# Mutating a nanobody against a Nitrosopumilus output domain-containing protein

The target was a Nitrosopumilus output domain-containing protein from Nitrososphaerota, possibly a single domain of the full protein. Its site was mostly helical, with a hydrophobic patch bordered by charged and polar side chains.

Target sequence: MISDSQENIRKALISFVVERVLLDVGKLALDDVGDRLYKKYRCYFSDCYEHPEYLREILYEIFGDGYNSITAKIQKRLADLQEEKPIAGFLKVLCS

Starting nanobody: DVQLVESGGGSVQAGGSLRLSCAASGRSVSDFAMAWFRQAPGKEREFVVAITAITGSTSYADSVKGRFTISVDNAKDTVYLQMNSLKPEDTAVYYCAAFDLLSGSNGFESYWGLGTQVTVSS

Here is the predicted structure of the unmutated complex.
């Protein structure tokens, strides 16, 4: 049964994956993305699930051509969940 | 493996407060998305709140927003749930959960505590 609980779990998992990938790049990168999400969109990492386009734009602003390396790492960590339509939809927007 | 032990449950009158703790051992809380779930008799287990220890980013169920606050103490590997303005409908067994996404494996893993009972009487 699909429920609000499943959507909230997805929000938390997406936030965790994004934060983890960015932390592995560097604390400054994680902080820069977080600051820009808040400054430009009044959003936090937990909002990236519902607004992958915001995350995509900020990643491109910071990393330019290197943005694909970041989104590939996010996609790899979510690989086991890609069969879920909401996760596939998130990745389609993020990686476009 | 991570092992999760909840504590702090009990009985309280409506309007009261309780603080739950979830102590993690074996691995760091920063390795997981940490969450609280609850289950009332005859109902499905439902999400309450989640937090990442990396940035402290949180997501709350609508039914608890403004009343419940999650926090994490990374040094103690402990997650807390401060529950204020409790209502009888908050009566449930509260479970701590940890979710791990392992790269390149069958790697979505969930770990659960045994739960702690919260009872809110009118």
């Amino acid at each position: 049964m699909i429920s609000d609980s499943q959507e909230n779990i997805r929000k938390a998992l997406i936030s965790f994956v994004v934060e983890r990938v960015l932390l592995d790049v560097g604390k400054l990168a994680l902080d820069d993305v977080g600051d820009r999400l808040y400054k430009k969109y009044r959003c936090y990492f937990s909002d990236c699930y519902e607004h992958p386009e915001y995350l995509r734009e900020i990643l491109y602003e910071i990393f330019g051509d290197g943005y694909n390396s970041i989104t590939a790492k996010i996609q790899k960590r979510l690989a086991d969940l890609q069969e879920e339509k909401p996760i596939a939809g998130f990745l389609k927007v993020l990686c476009s | 493996d991570v092992q999760l032990v909840e504590s702090g449950g009990g009985s309280v009158q409506a309007g009261g407060s309780l603080r739950l703790s979830c102590a993690a051992s074996g691995r760091s809380v920063s390795d997981f998305a940490m969450a609280w779930f609850r289950q009332a008799p005859g109902k499905e287990r439902e999400f309450v709140v989640a937090i990442t220890a990396i940035t402290g980013s949180t997501s709350y169920a609508d039914s608890v927003k403004g009343r419940f606050t999650i926090s994490v103490d990374n040094a103690k590997d402990t997650v807390y749930l401060q529950m204020n303005s409790l209502k009888p409908e908050d009566t449930a067994v509260y479970y701590c959960a940890a979710f791990d996404l392992l790269s390149g494996s069958n790697g979505f893993e969930s770990y659960w505590g045994l739960g702690t009972q919260v009872t809110v009487s009118s």

Every structure and outcome here came from model predictions, not experiments. Residues were numbered sequentially along each chain, without an antibody numbering scheme.

At the start, the binder's CDR1 and CDR2 loops lay against target F16, with CDR2 also reaching E19. CDR3 covered target L13 and V17, while framework residues met S5, N8 and I9. Each mutant was made from, and compared with, the best design so far, called the parent sequence.

## 1. S59W

S59W, in CDR2, was predicted to bind more tightly than the starting nanobody. Serine had only grazed target N8 and K11, whereas tryptophan packed against K11, A12, S15 and S46. Its broad ring probably covered surface that serine was too short to reach. The mutant became the parent sequence.

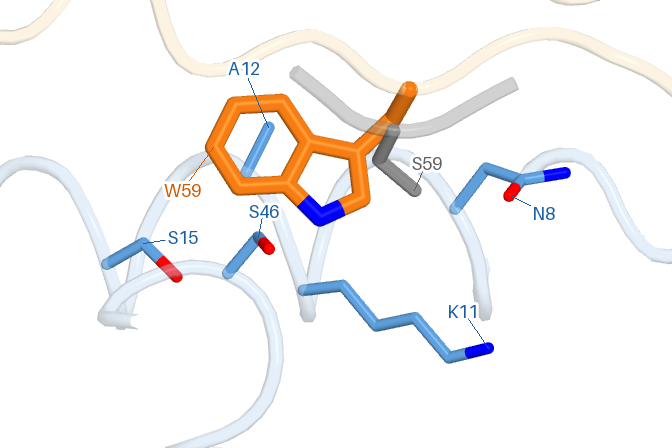
S59W with target N8, K11, A12, S15 and S46, showing the old side chain in gray, the new one in orange and target residues in blue. The close-ups each come from a single predicted structure, whose polar contacts are dashed; some don't hold up in repeat predictions, and the text doesn't count them.

## 2. T52S

The CDR2 mutant T52S scored below the parent sequence. Serine preserved threonine's hydrogen bond to target E19 but lost its packing against F16 and E19. Since the two differ by only a methyl group, that small nonpolar surface appeared to matter.

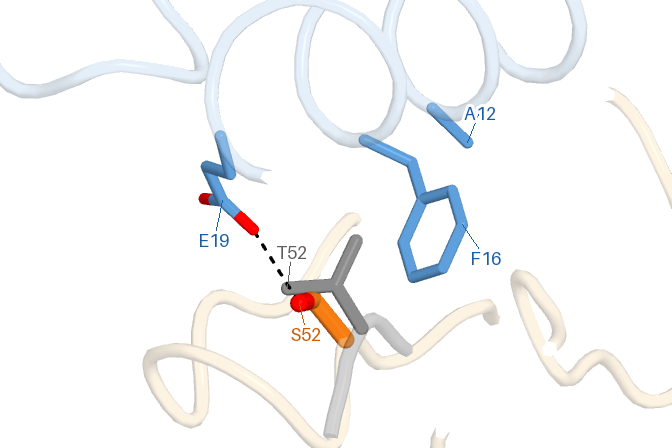
T52S beside target A12, F16 and E19.

## 3. F32Y

With F32Y in CDR1, predicted binding was much weaker. Both rings made only glancing contact with target F16. Elsewhere, the hydrogen bond to target D80 shifted from the backbone of binder F108 to that of G107. These small changes did not explain so large a drop.

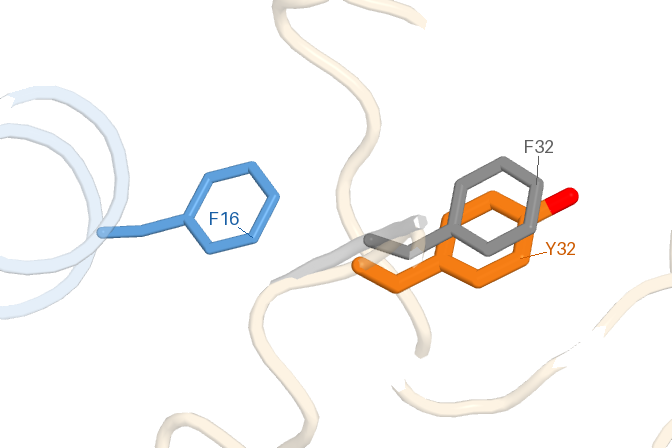
F32Y and target F16.

## 4. I54T

I54T, in CDR2, scored far below the parent sequence. Isoleucine had nestled against target F16, E19, R20 and L23, while threonine offered only a hydrogen bond to E19. Even charged residues have nonpolar stems to pack against, and one polar bond apparently could not replace that coverage.

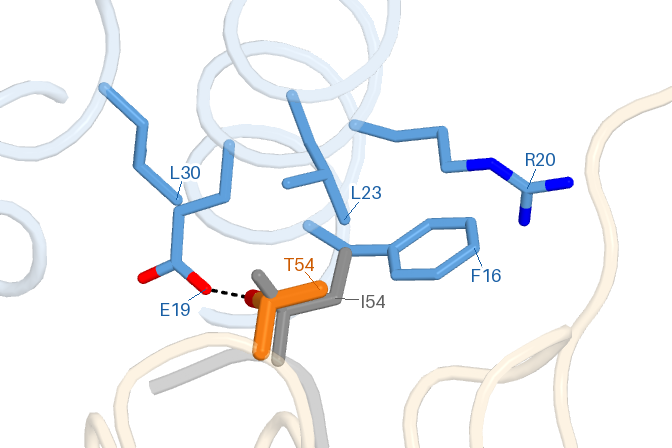
I54T among target F16, E19, R20, L23 and L30.

## 5. A33W

The CDR1 mutation A33W gave a design predicted to bind far more weakly. Alanine had rested on target F16, but with tryptophan the complex could not be modelled reliably. The ring may have been too bulky for the space, though the uncertain structure could not confirm this.

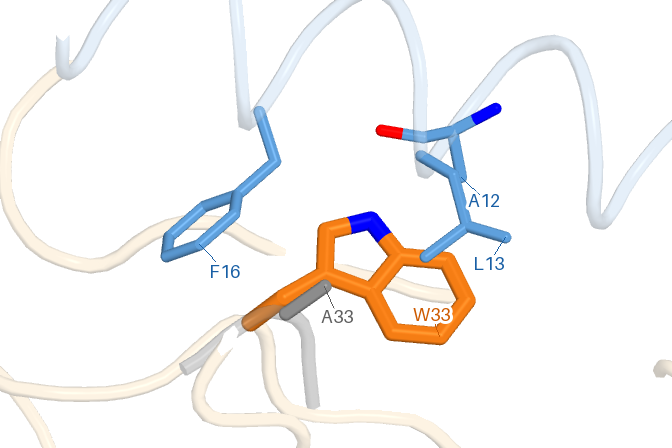
A33W with target A12, L13 and F16.

## 6. L102R

Introducing L102R into CDR3 put the design below the parent sequence. Leucine had packed against target F16, R20 and R77, whereas arginine found no consistent partner. Binder F99 also lost its hold on target L13. A positive charge was plausibly ill suited to a spot flanked by two target arginines.

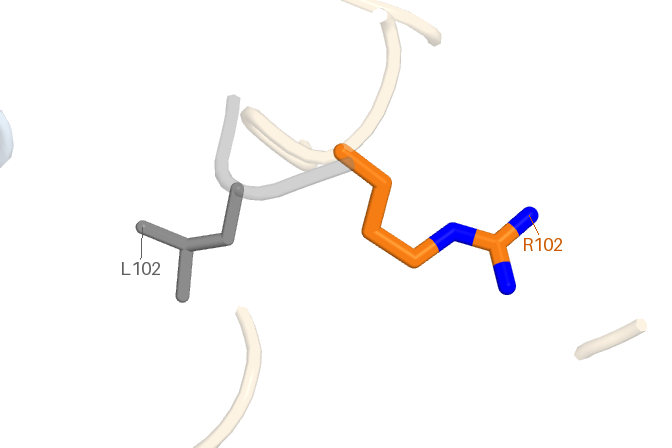
L102R, with the old binder overlaid on the new pose and no target residue near enough to draw.

## 7. L101P

L101P, in CDR3, was predicted to bind more tightly. Proline kept leucine's contacts with target L13 and V17 and added F16, while binder W59 gained a hydrogen bond to the backbone of target S46. The compact ring may have fitted the hydrophobic patch better, or stiffened the loop in a useful shape. L101P joined S59W in the parent sequence.

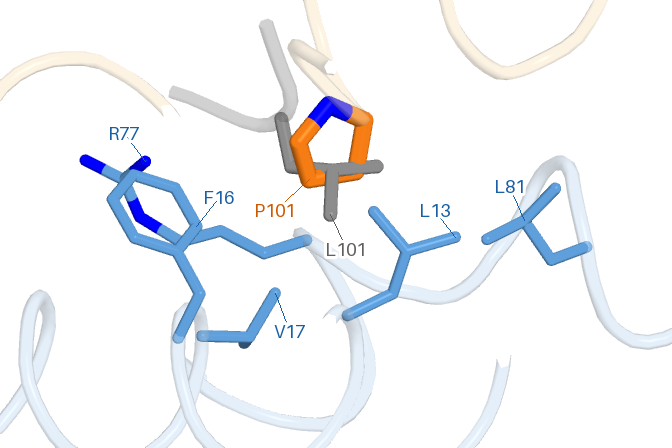
L101P with target L13, F16, V17, R77 and L81.

## 8. F108Y

The CDR3 mutant F108Y scored about level with the parent sequence. Phenylalanine had packed against target L81, and tyrosine reached both L81 and L13. Either aromatic ring seemed to suit these leucines, but the extra contact brought no clear benefit, so F108 stayed.

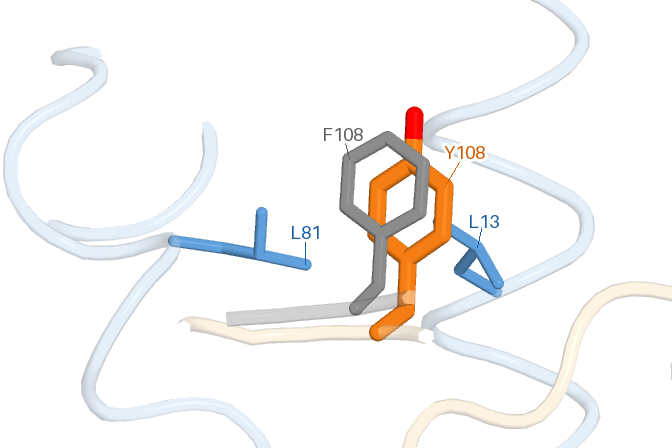
F108Y next to target L13 and L81.

## 9. S30L, D31N and S105I

S30L and D31N in CDR1, combined with S105I in CDR3, scored above the parent sequence. Binder S30 had only brushed target F16 and R20, but the new leucine hydrogen-bonded to R20 through its backbone. Position 31 remained at the fringe of those same residues, and position 105 had no lasting target contact before or after.

Elsewhere, binder S103 gained packing on target K76, while binder L102 and F108 lost theirs on target R77 and L81, respectively. The gain could not be assigned to any one mutation, and all three were carried forward.

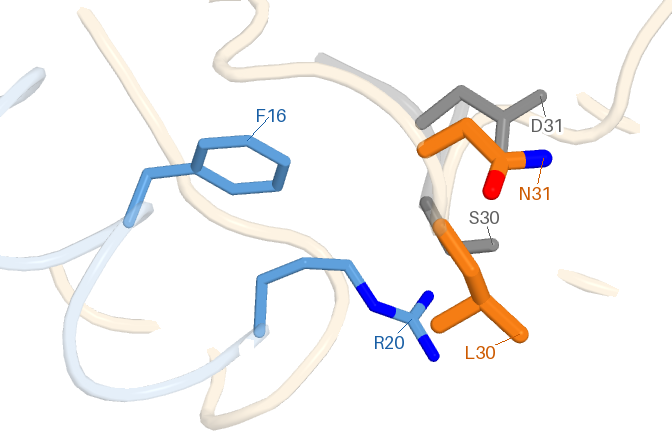
S30L and D31N near target F16 and R20.

## 10. T55Q

Predicted binding was essentially unchanged by T55Q in CDR2. Threonine had hydrogen-bonded to target E19 and packed against E19 and F45. Glutamine kept that packing, made a backbone hydrogen bond with E19 and extended to target L30. Both polar residues seemed able to fill the role, and T55 was retained.

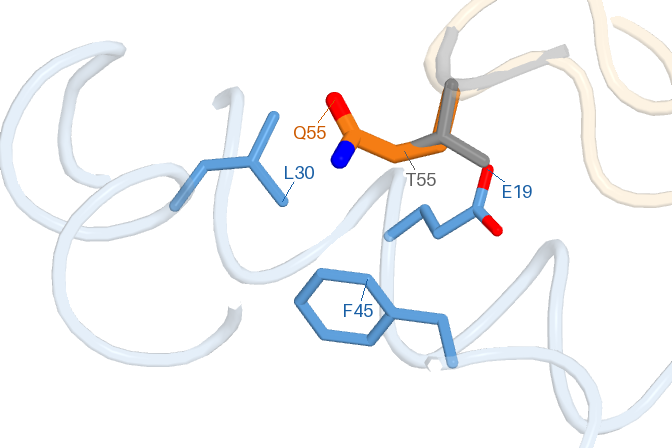
T55Q with target E19, L30 and F45.

## 11. N31D

Reverting CDR1 position 31 with N31D left the design on a par with the parent sequence. Asparagine had skimmed target F16 and R20, whereas aspartate formed a salt bridge with R20. At the interface edge, water may have offset that attraction. N31 stayed, although the result suggested that the earlier triple mutant owed little to D31N.

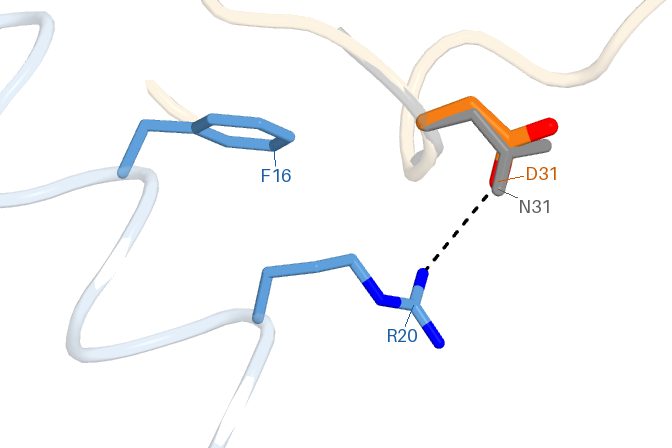
N31D beside target F16 and R20.

## 12. N106G

N106G, in CDR3, scored neither clearly above nor below the parent sequence. Asparagine had made no persistent target contact, and glycine only approached target D80. Binder S103 lost its packing on target K76. The asparagine side chain appeared dispensable, but the mutation was not kept.

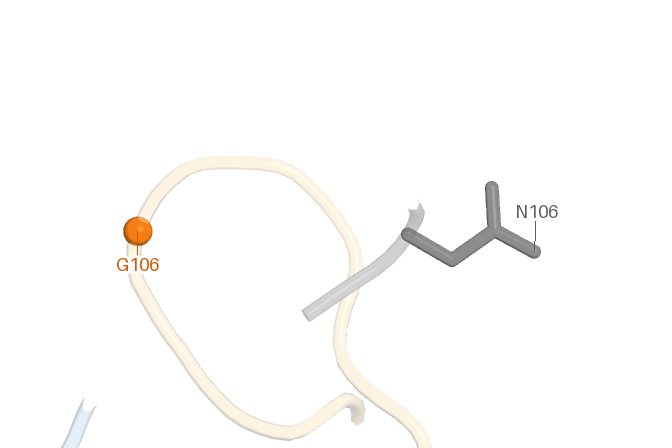
N106G, with the previous binder superimposed on the new pose and no target residue close enough to show.

## 13. A33I

The CDR1 mutant A33I was predicted to bind more weakly. Isoleucine touched target A12 and L13 as well as alanine's partner, F16, and binder L102 gained packing. However, binder F99 lost target L13, binder P101 lost target V17, and binder L30 lost its backbone bond to target R20. The branched side chain probably won its contacts by displacing its neighbors.

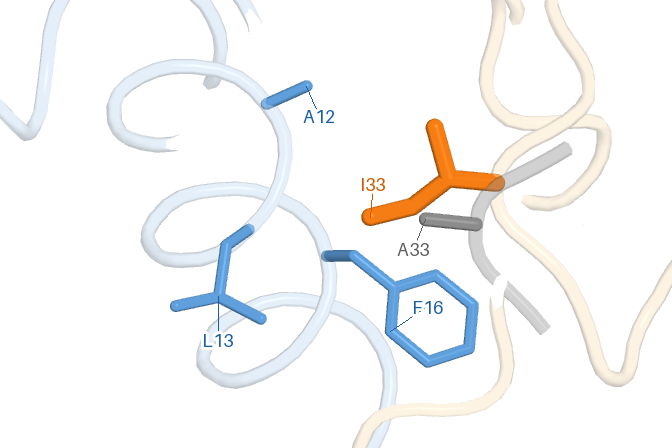
A33I against target A12, L13 and F16.

## 14. A33G

Removing that CDR1 side chain with A33G dropped the design far below the parent sequence. Alanine's packing on target F16 dwindled to a faint contact, and glycine may also have loosened the backbone. Together with the tryptophan and isoleucine mutants, this suggested a space best filled by a single methyl group.

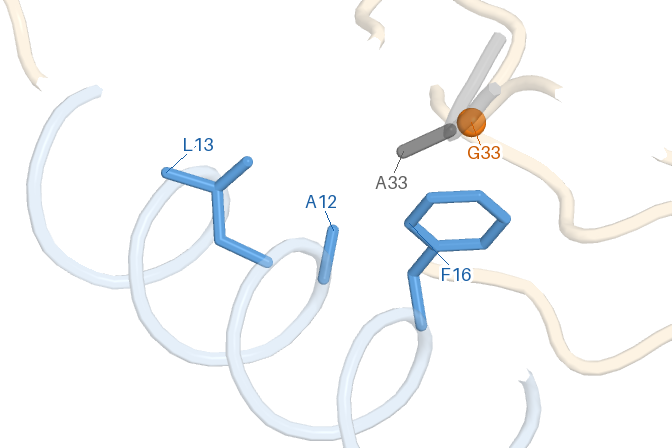
A33G with target A12, L13 and F16.

## 15. I54Y

I54Y, in CDR2, was predicted to bind much more weakly. Of isoleucine's partners, target F16, E19, R20 and L23, tyrosine kept only L23. Nearby, binder T52 and T55 lost packing on target E19 and F45, respectively. Since both threonine and tyrosine fared poorly, the position seemed to depend on isoleucine's nonpolar shape rather than bulk alone.

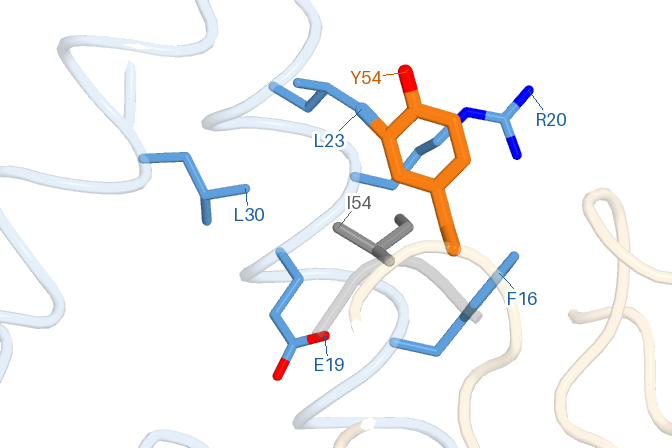
I54Y among target F16, E19, R20, L23 and L30.

## 16. L30I, D100T and S103R

A mutant combining L30I in CDR1 with D100T and S103R in CDR3 scored below the parent sequence. Binder I30 lacked leucine's backbone bond to target R20. Position 100 traded a marginal contact with target R77 for one with F16. Binder S103 had packed on target K76, but arginine placed its positive charge near target R77. Repulsion and the lost bond were both plausible causes, though neither was tested alone.

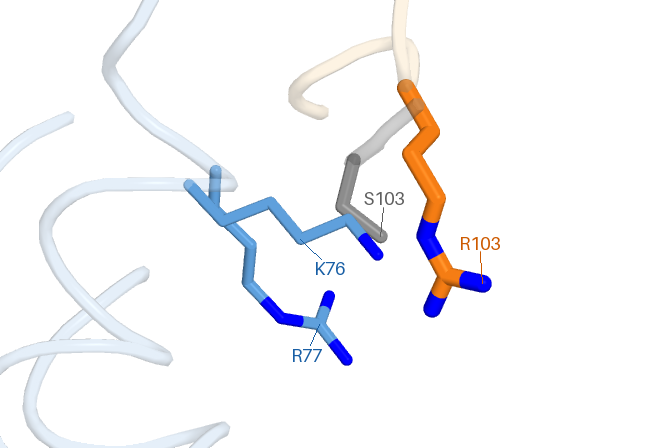
S103R near target K76 and R77.

## The resulting design

The best design was mutant 9, carrying S30L, D31N, S59W, L101P and S105I. It scored far above the starting nanobody, and its interface was predicted with confidence.

Final nanobody: DVQLVESGGGSVQAGGSLRLSCAASGRSVLNFAMAWFRQAPGKEREFVVAITAITGSTWYADSVKGRFTISVDNAKDTVYLQMNSLKPEDTAVYYCAAFDPLSGINGFESYWGLGTQVTVSS

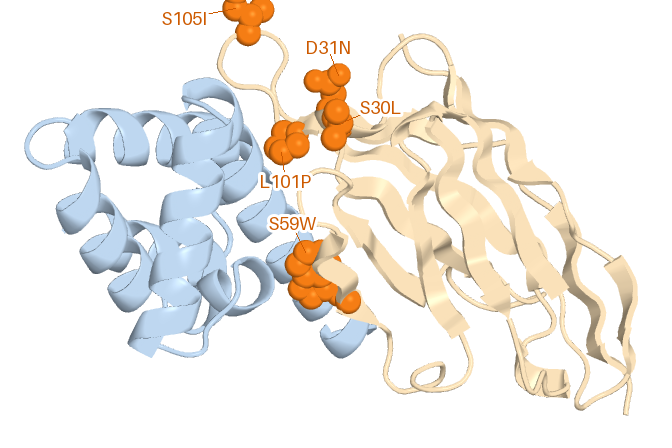
The whole final complex, with the target in pale blue, the binder in pale orange and side chains that differ from the start as orange spheres.

## What this target wants from a binder

The predictions favored a close fit around target F16: alanine at binder position 33, threonine at 52, isoleucine at 54 and proline at 101. They also favored tryptophan at binder 59, spread across target K11, A12, S15 and S46. Binder T52, T55 and S57 supplied hydrogen bonds to target E19, and binder F99 and an aromatic ring at 108 covered target L13. Framework residues F37 and F47 packed on target I9 but were never varied.

Binder positions 31, 55, 106 and 108 tolerated the substitutions tried, while the mutations at 30 and 105 were supported only in combination. The predictions disfavored enlarging or removing the side chain at binder 33, serine at 52, threonine or tyrosine at 54, and tyrosine at 32. They also argued against placing arginine near target R20 and R77, more clearly at binder 102 than at 103. An added contact or salt bridge did not by itself mean tighter predicted binding, particularly when existing packing was lost.